The target was the Co-chaperone HscB C-terminal oligomerisation domain-containing protein from Plasmodium.

Target sequence: MSPSTLRPISKIPEEENLEDSEFLAEIVQVNEQIGDPEANITLMTKEYQDKYEDHIEKIKLHFDEGNFEDILKALKKLKFINRILDRLQNV

Starting nanobody, numbered sequentially along the chain: QVQLQESGGGLVQAGSSLRLACAATGSTDGIDSMGWYRQAPGKQRGMVAIISTRFGTAYADSVKGRFTISRDNAKNTVYLQMNSLKPEDTATYYCHALSDDGGDPYSEGIDYWGQGTQVTVSS

Here is the predicted structure of the unmutated complex.
């Protein structure tokens, strides 16, 4: 279905490949870890800042090599990483 | 809900310029990024340019140096300035927005698309 001819649709869970499921599981786990009083917030912040920069570089490098859907998936992953960084800043 | 309205397409000669606009209306506070994509008949839809509050802009190599994406936050409008147009730029150009899904931190967000605007570049 072409997105250009459709009205916006309601939220639909995207059952992606195994890689996407592993990413979402990581997001849930790290969000739980941030709340742990023993969490190393400084280390987690550095790890996710590095992931953020890596993800941006991948998007820029693969702009012409990636298909439309791969770029949209990458933007959605960046969105989750941004949310984690925002939480880490507010601990 | 977000609605996207493209404008500015048309038929022009090679070497000409066009400026596309995409106005976003509705629940726009949650918009994370906006971009332009294009599709010619018989080809896959491809990226043209993206603008994001966090990482700035990115462009397809085929348009670097010729196209510029910009945003007017007060109007919630994104522009694509297209200079030095070539026949291979002929396509339907679609505006895209990625928006939050009601603030759910575990949501992938919602893709919104415009109806498309035709750009035809003749030699």
């Amino acid at each position: 279905m072409s997105p250009s001819t459709l009205r916006p649709i309601s939220k639909i869970p995207e059952e992606e490949n195994l890689e996407d499921s592993e990413f979402l599981a990581e997001i849930v786990q790290v969000n739980e870890q941030i709340g742990d009083p023993e969490a190393n917030i400084t280390l987690m912040t550095k790890e996710y800042q590095d992931k953020y920069e890596d993800h941006i570089e991948k998007i820029k490098l693969h702009f012409d090599e990636g298909n439309f859907e791969d770029i949209l998936k990458a933007l959605k992953k960046l969105k989750f990483i941004n949310r984690i960084l925002d939480r880490l800043q507010n601990v | 809900q977000v609605q996207l309205q493209e404008s500015g397409g048309g038929l022009v000669q090679a070497g000409s310029s066009l400026r596309l606009a995409c106005a976003a209306t509705g629940s726009t506070d949650g918009i994370d990024s906006m971009g332009w994509y294009r599709q010619a008949p018989g080809k896959q839809r491809g990226m043209v340019a993206i603008i994001s509050t966090r990482f700035g802009t990115a462009y397809a190599d085929s348009v670097k140096g010729r196209f510029t994406i910009s945003r007017d936050n007060a109007k919630n409008t994104v522009y694509l300035q297209m200079n030095s147009l070539k026949p291979e730029d002929t396509a339907t150009y679609y505006c895209h927005a990625l928006s939050d899904d009601g603030g759910d931190p575990y949501s992938e967000g919602i893709d919104y698309w415009g109806q498309g605007t035709q750009v035809t570049v003749s030699s």

All structures and binding effects described here came from computational prediction, not from experiments.

The first variant combined D104→S, Y106→N, S107→T and D111→N in the binder's CDR3. D104 and S107 had backbone hydrogen bonds to target R83, Y106 lay against target I27, V28 and N31, and D111 formed a salt bridge with target K76. The variant came out behind the starting design in the prediction. It could not be placed reliably, leaving the cause unresolved.

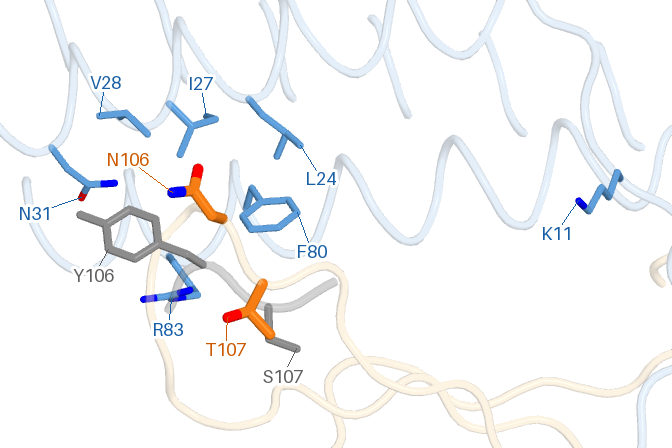
Y106→N and S107→T with target I27, V28, N31 and R83; old side chains are gray, new ones orange and target residues blue. The close-ups each come from a single predicted structure, whose polar contacts are dashed; the discussion ignores those that don't recur across predictions.

I50→T changed a CDR2 residue resting on target F63 and L75. Predicted binding was essentially unchanged. The complex shifted and threonine only grazed L75, suggesting that full hydrophobic contact here was dispensable. The starting design remained the parent.

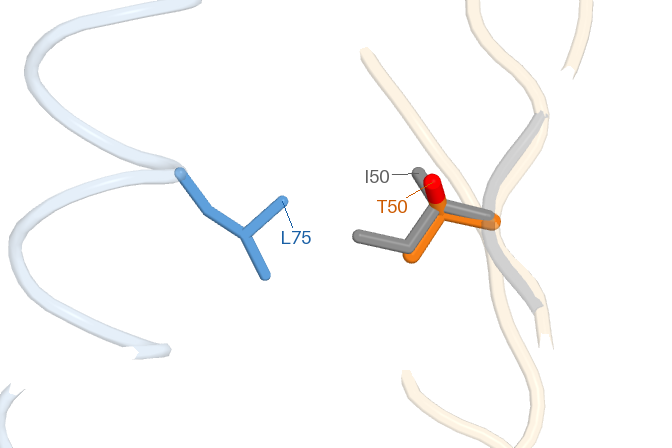
I50→T with target L75, the old binder overlaid on the new pose.

D32→R in CDR1 was tested with D101→G, Y106→G and Y112→F in CDR3. D32 touched target K79 and Y106 covered target I27, V28 and N31, while the other two lacked stable contacts. The set was predicted to impair binding, and no dependable complex emerged. Arginine might have repelled the lysine and glycines loosened the loop, but neither effect was isolated.

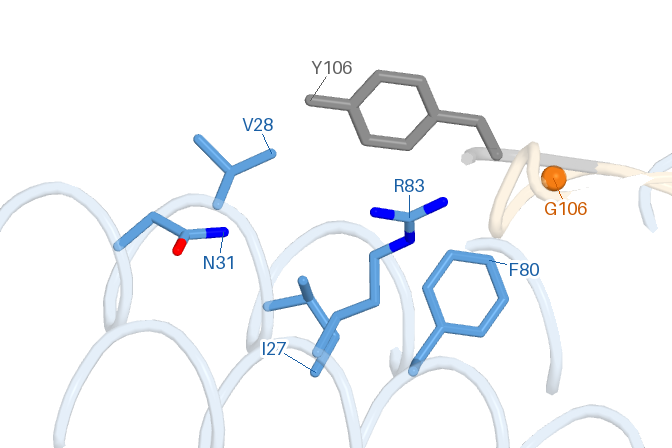
Y106→G with target I27, V28, N31, F80 and R83.

A58→L enlarged a CDR2 side chain that touched target F63. This variant came out far ahead in the prediction and became the parent. Leucine kept that contact and also reached target I59 and K60, probably covering nonpolar helical surface that alanine was too short to bury.

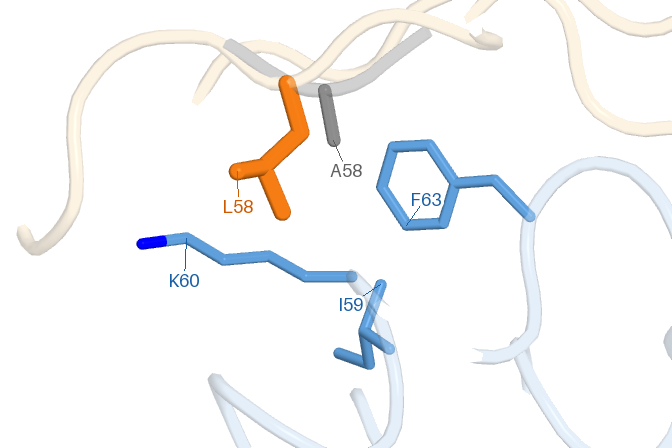
A58→L with target I59, K60 and F63.

R54→L in CDR2 accompanied L98→S, E108→D and D111→N in CDR3. R54 touched target N82 and paired with target D86, L98 sat against target L75 and K76, E108 met target K76 and F80, and D111 paired with K76. The swaps were predicted to impair binding. In a shifted complex, L54 reached target L78 and K79, and S98 hydrogen-bonded to K79. These gains perhaps failed to offset the lost salt bridges and leucine packing.

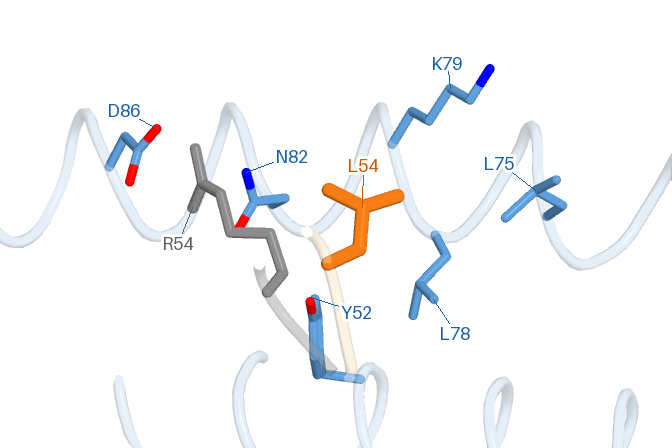
R54→L with target L78, K79, N82 and D86.

Next came P105→Y and E108→Q in CDR3, where proline skimmed target I27, F80 and R83 and glutamate leaned on target K76 and F80. The prediction put this variant level with the parent, which was kept. Y105 hydrogen-bonded to target N31 and R83, and Q108 met target L24 and F80, yet these contacts brought no evident gain.

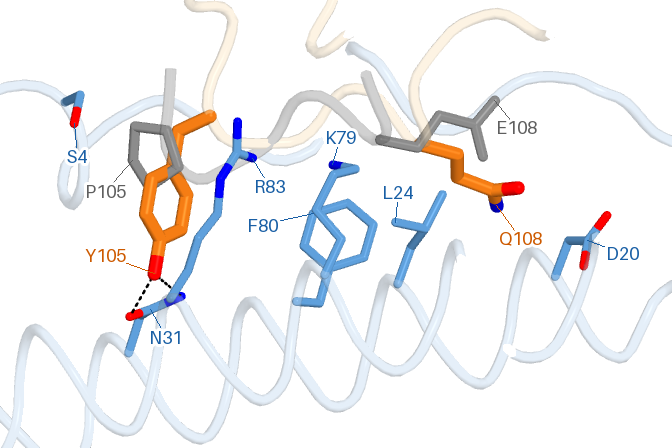
P105→Y and E108→Q with target L24, N31, F80 and R83.

Another variant carried D32→F, R54→K, F55→H and L98→H. In the parent, D32 touched target K79, R54 engaged target N82 and D86, F55 in CDR2 nestled among target I56, L75 and L78, and L98 met target L75 and K76. It fell far behind in the prediction. K54 preserved the salt bridge, but in the shifted complex H55 turned to target Y52 and N82, and neither histidine retained L75. Poorer coverage of this hydrophobic patch was a plausible cause.

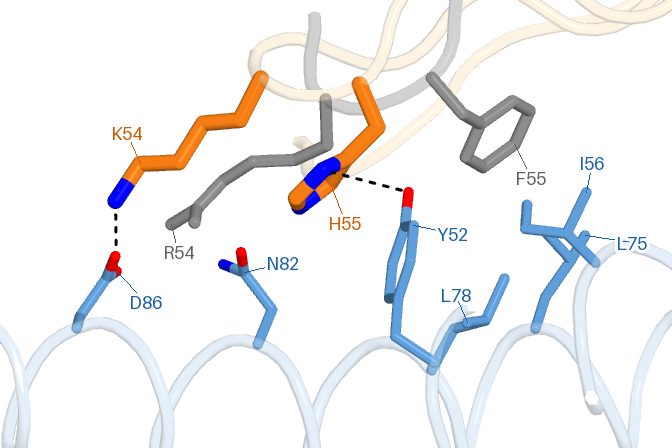
F55→H and R54→K with target Y52, I56, L75, L78 and D86.

L58→A, at the contact with target I59, K60 and F63, was paired with D111→T, at the salt bridge to target K76. Predicted binding hardly changed, and the parent stayed. A58 retained only F63, and T111 made glancing contacts. The binder moved, with its D32, R38 and R45 forming salt bridges to target K79, E65 and E69, respectively. These may have compensated for losing the leucine.

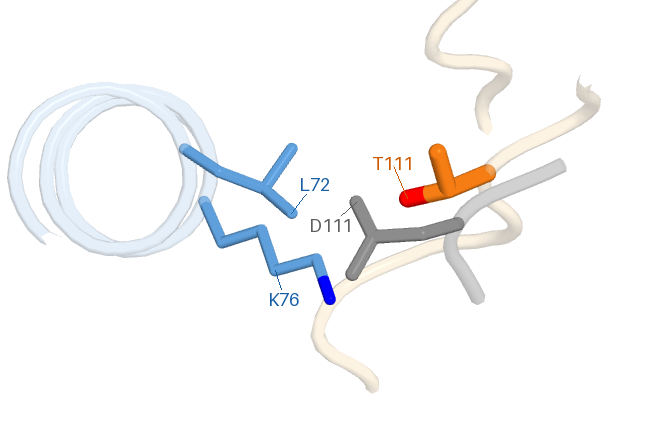
D111→T with target L72 and K76.

The CDR2 swaps I50→F, R54→Y and Y59→V were combined with G103→Y in CDR3. I50 touched target L75, R54 engaged target N82 and D86, and Y59 and G103 brushed target F63 and R83, respectively. This combination came out behind in the prediction. F50 added contact with F63, but Y103 found no lasting partner and Y54 lacked the charge to pair with D86, possibly contributing to the decline.

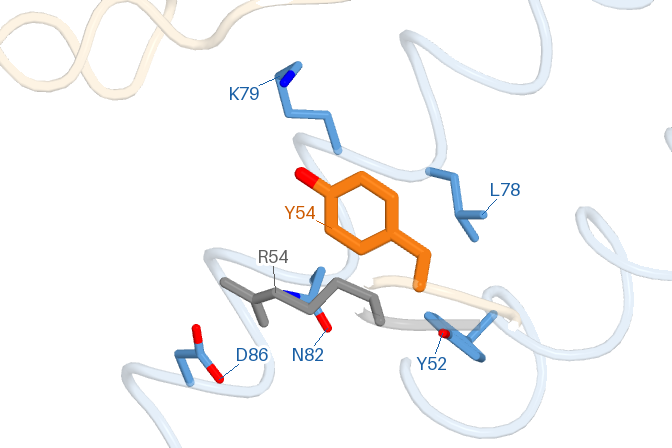
R54→Y with target Y52, K79, N82 and D86.

E108→Q alone neutralized the side chain lying against target K76 and F80. The swap was predicted to leave binding about the same and was not kept. Glutamine held both contacts despite a shift in the complex, so the charge seemed unimportant.

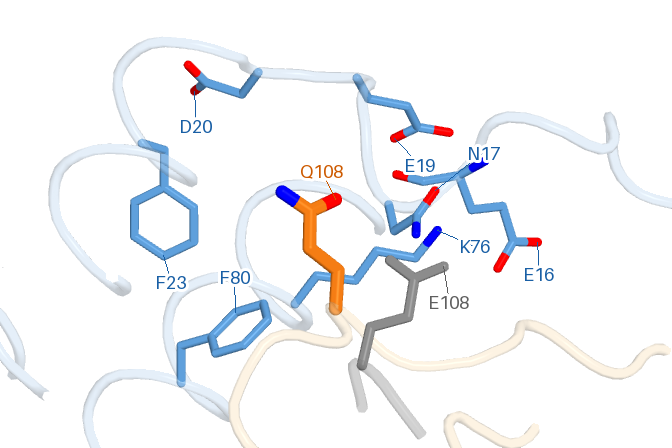
E108→Q with target K76 and F80.

S107→D altered a residue linked to target K79 by a backbone hydrogen bond. The variant tied with the parent in the prediction and was set aside. The bond persisted, as might be expected of a main-chain interaction, and aspartate formed no salt bridge.

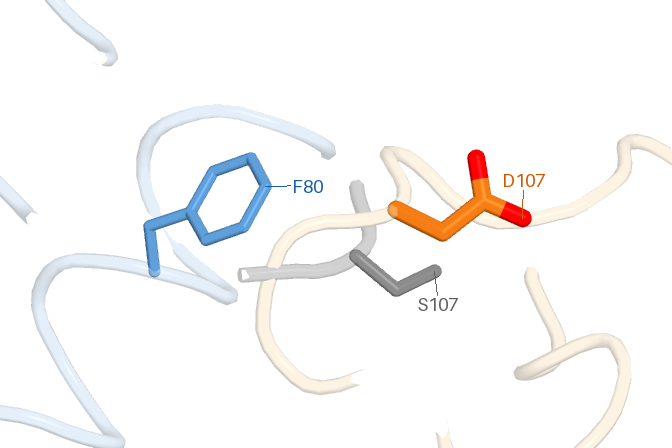
S107→D with target F80.

P105→Y, Y106→W, E108→Q and G109→P were introduced together in CDR3. P105 skimmed target I27, F80 and R83, Y106 covered target I27, V28 and N31, E108 met target K76 and F80, and G109 brushed target K76 and K79. The set was predicted to improve binding and became the parent. In the rearranged interface, Y105 took over V28 and N31, W106 made little contact, and Q108 reached target N17 and L18, hydrogen-bonding to the L18 backbone. P109 fitted against K76, K79 and F80 and may have stiffened the loop. Because Y105 and Q108 had been neutral together, the gain probably required W106, P109 or both.

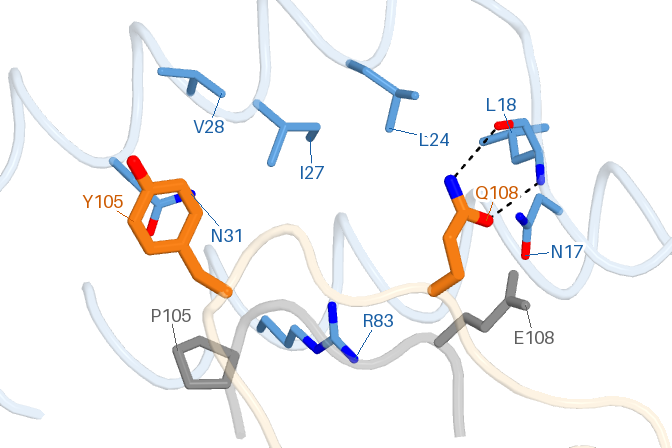
E108→Q and P105→Y with target N17, L18, V28, N31 and R83.

I50→L, Y59→W, Y105→V and P109→W followed. I50 touched target L75, Y59 grazed target F63, Y105 engaged target V28, N31 and R83, and P109 sat against target K76, K79 and F80. The prediction placed this variant far behind, with no trustworthy binding arrangement. Tryptophan might have crowded the proline's site, although any of the swaps could have contributed.

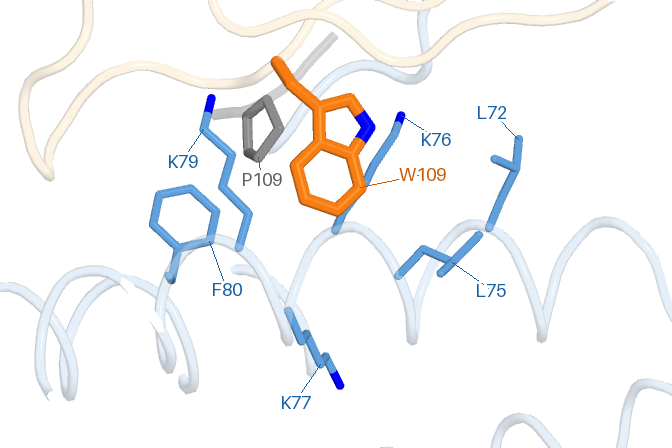
P109→W with target K76, K79 and F80.

D100→Q replaced a CDR3 aspartate that formed salt bridges with target K79 and R83. This single swap was predicted to impair binding. Glutamine kept only marginal contact with them, and the complex shifted, pulling binder Y105 off target V28 and N31. The negative charge had probably anchored the loop to this basic surface.

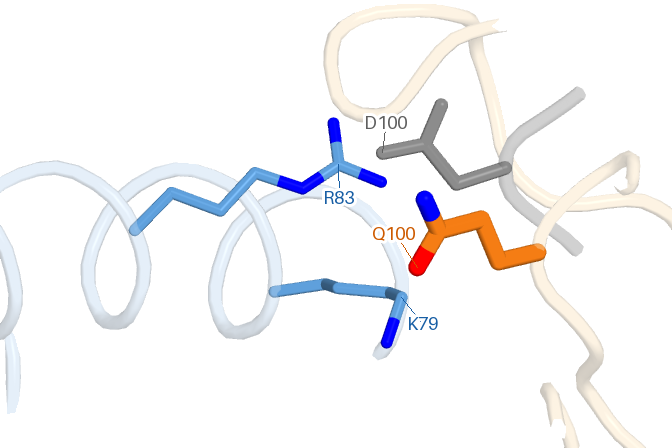
D100→Q with target K79 and R83.

A further variant combined D32→N, L58→V, W106→Y and Q108→D. D32 paired with target K79, L58 covered target I59, K60 and F63, W106 brushed target F80 and R83, and Q108 held target N17 and L18. It trailed the parent in the prediction. V58 kept the leucine's partners and Y106 returned to target I27, V28 and N31. However, N32 lost the salt bridge and D108 left the target's N17–L18 loop, either of which could have mattered.

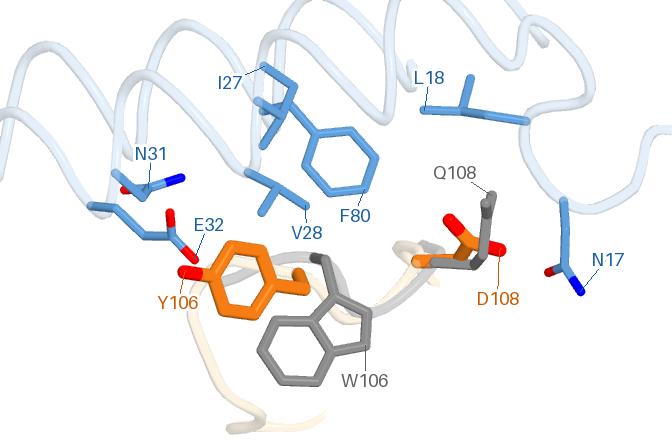
W106→Y and Q108→D with target N17, L18, I27, V28 and N31.

I50→T and L98→Q changed residues that both touched target L75, with L98 also meeting target K76. Together they were predicted to impair binding. T50 lost L75, while Q98 kept both partners and hydrogen-bonded to the K76 backbone. Since I50→T had been neutral in an earlier parent, suspicion fell on the polar glutamine, or on making both neighbors of L75 polar at once.

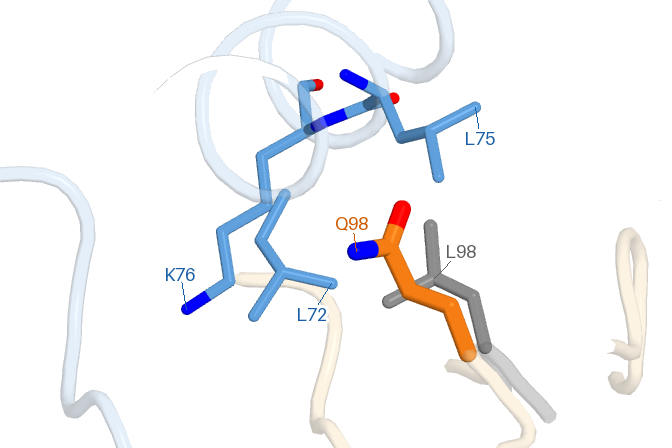
L98→Q with target L72, L75 and K76.

S33→H in CDR1 was combined with D100→S, Y105→V and D111→G. S33 grazed target L75, D100 paired with target K79 and R83, Y105 engaged target V28, N31 and R83, and D111 paired with target K76. The variant came out far behind in the prediction. H33 rested on L75 and S100 hydrogen-bonded to K79, but the aspartates' salt bridges were gone and V105 retained only R83. These losses likely added up.

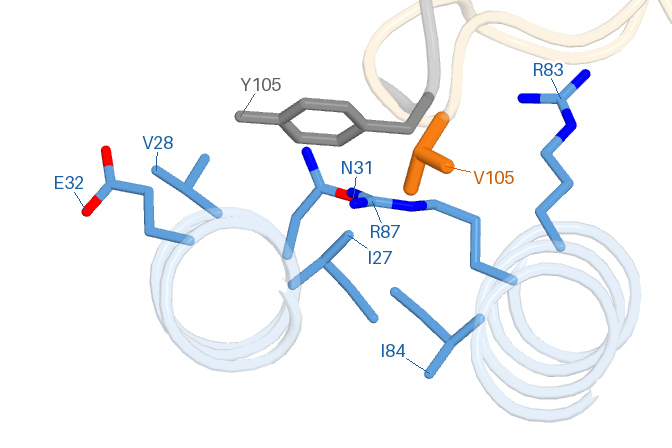
Y105→V with target V28, N31 and R83.

S33→T and S52→D replaced a CDR1 serine that grazed target L75 and a CDR2 serine with no consistent contact. The pair was predicted to improve binding and was carried forward. T33 settled against L75 and hydrogen-bonded to target K79. D52 formed a salt bridge with that lysine, while binder D100 released it and kept target R83. Better complementarity around K79 probably helped, though neither swap was tested alone.

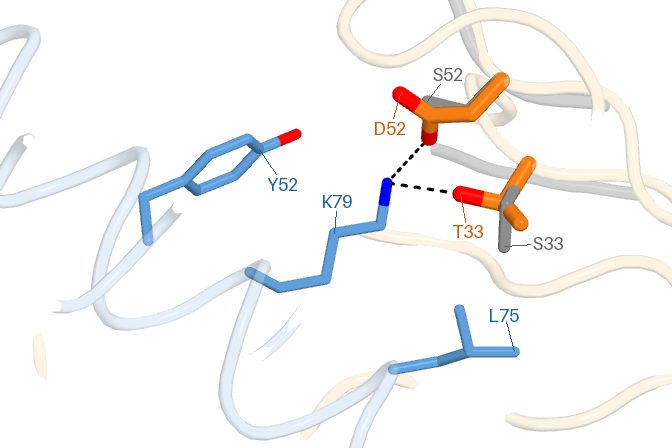
S33→T and S52→D with target Y52, L75 and K79.

This variant was the best overall, carrying S33→T, S52→D, A58→L, P105→Y, Y106→W, E108→Q and G109→P. It came out far ahead of the starting design in the prediction, with moderate confidence in its modelled interface.

Final nanobody: QVQLQESGGGLVQAGSSLRLACAATGSTDGIDTMGWYRQAPGKQRGMVAIIDTRFGTLYADSVKGRFTISRDNAKNTVYLQMNSLKPEDTATYYCHALSDDGGDYWSQPIDYWGQGTQVTVSS

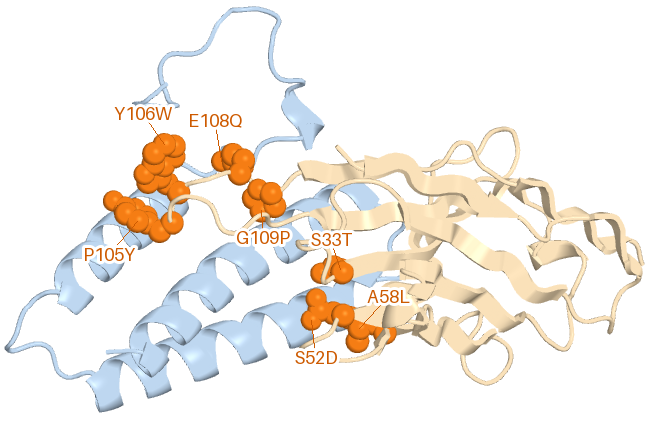
The final complex, with the target pale blue, the binder pale orange and side chains differing from the start as orange spheres.

Overall, the predictions favored hydrophobic coverage of the target's helices. Binder L58 against target I59, K60 and F63 gave the clearest single gain, while binder F55 and L98 flanked target L75. Binder framework residues Y37, R45, M47 and W113 covered the area around target F68 and I71 but were never varied.

They also favored complementary charges: binder D100 for target R83, D52 with T33 for target K79, and, less certainly, R54 for target D86 and D111 for target K76. In CDR3, the preferred combination placed Y105 against target V28 and N31, Q108 at target L18 and P109 against target F80, alongside W106. The predictions argued against neutralizing binder D100 and, from combined swaps only, against polar residues at binder positions 55 and 98, a small side chain at 105 or a bulky one at 109.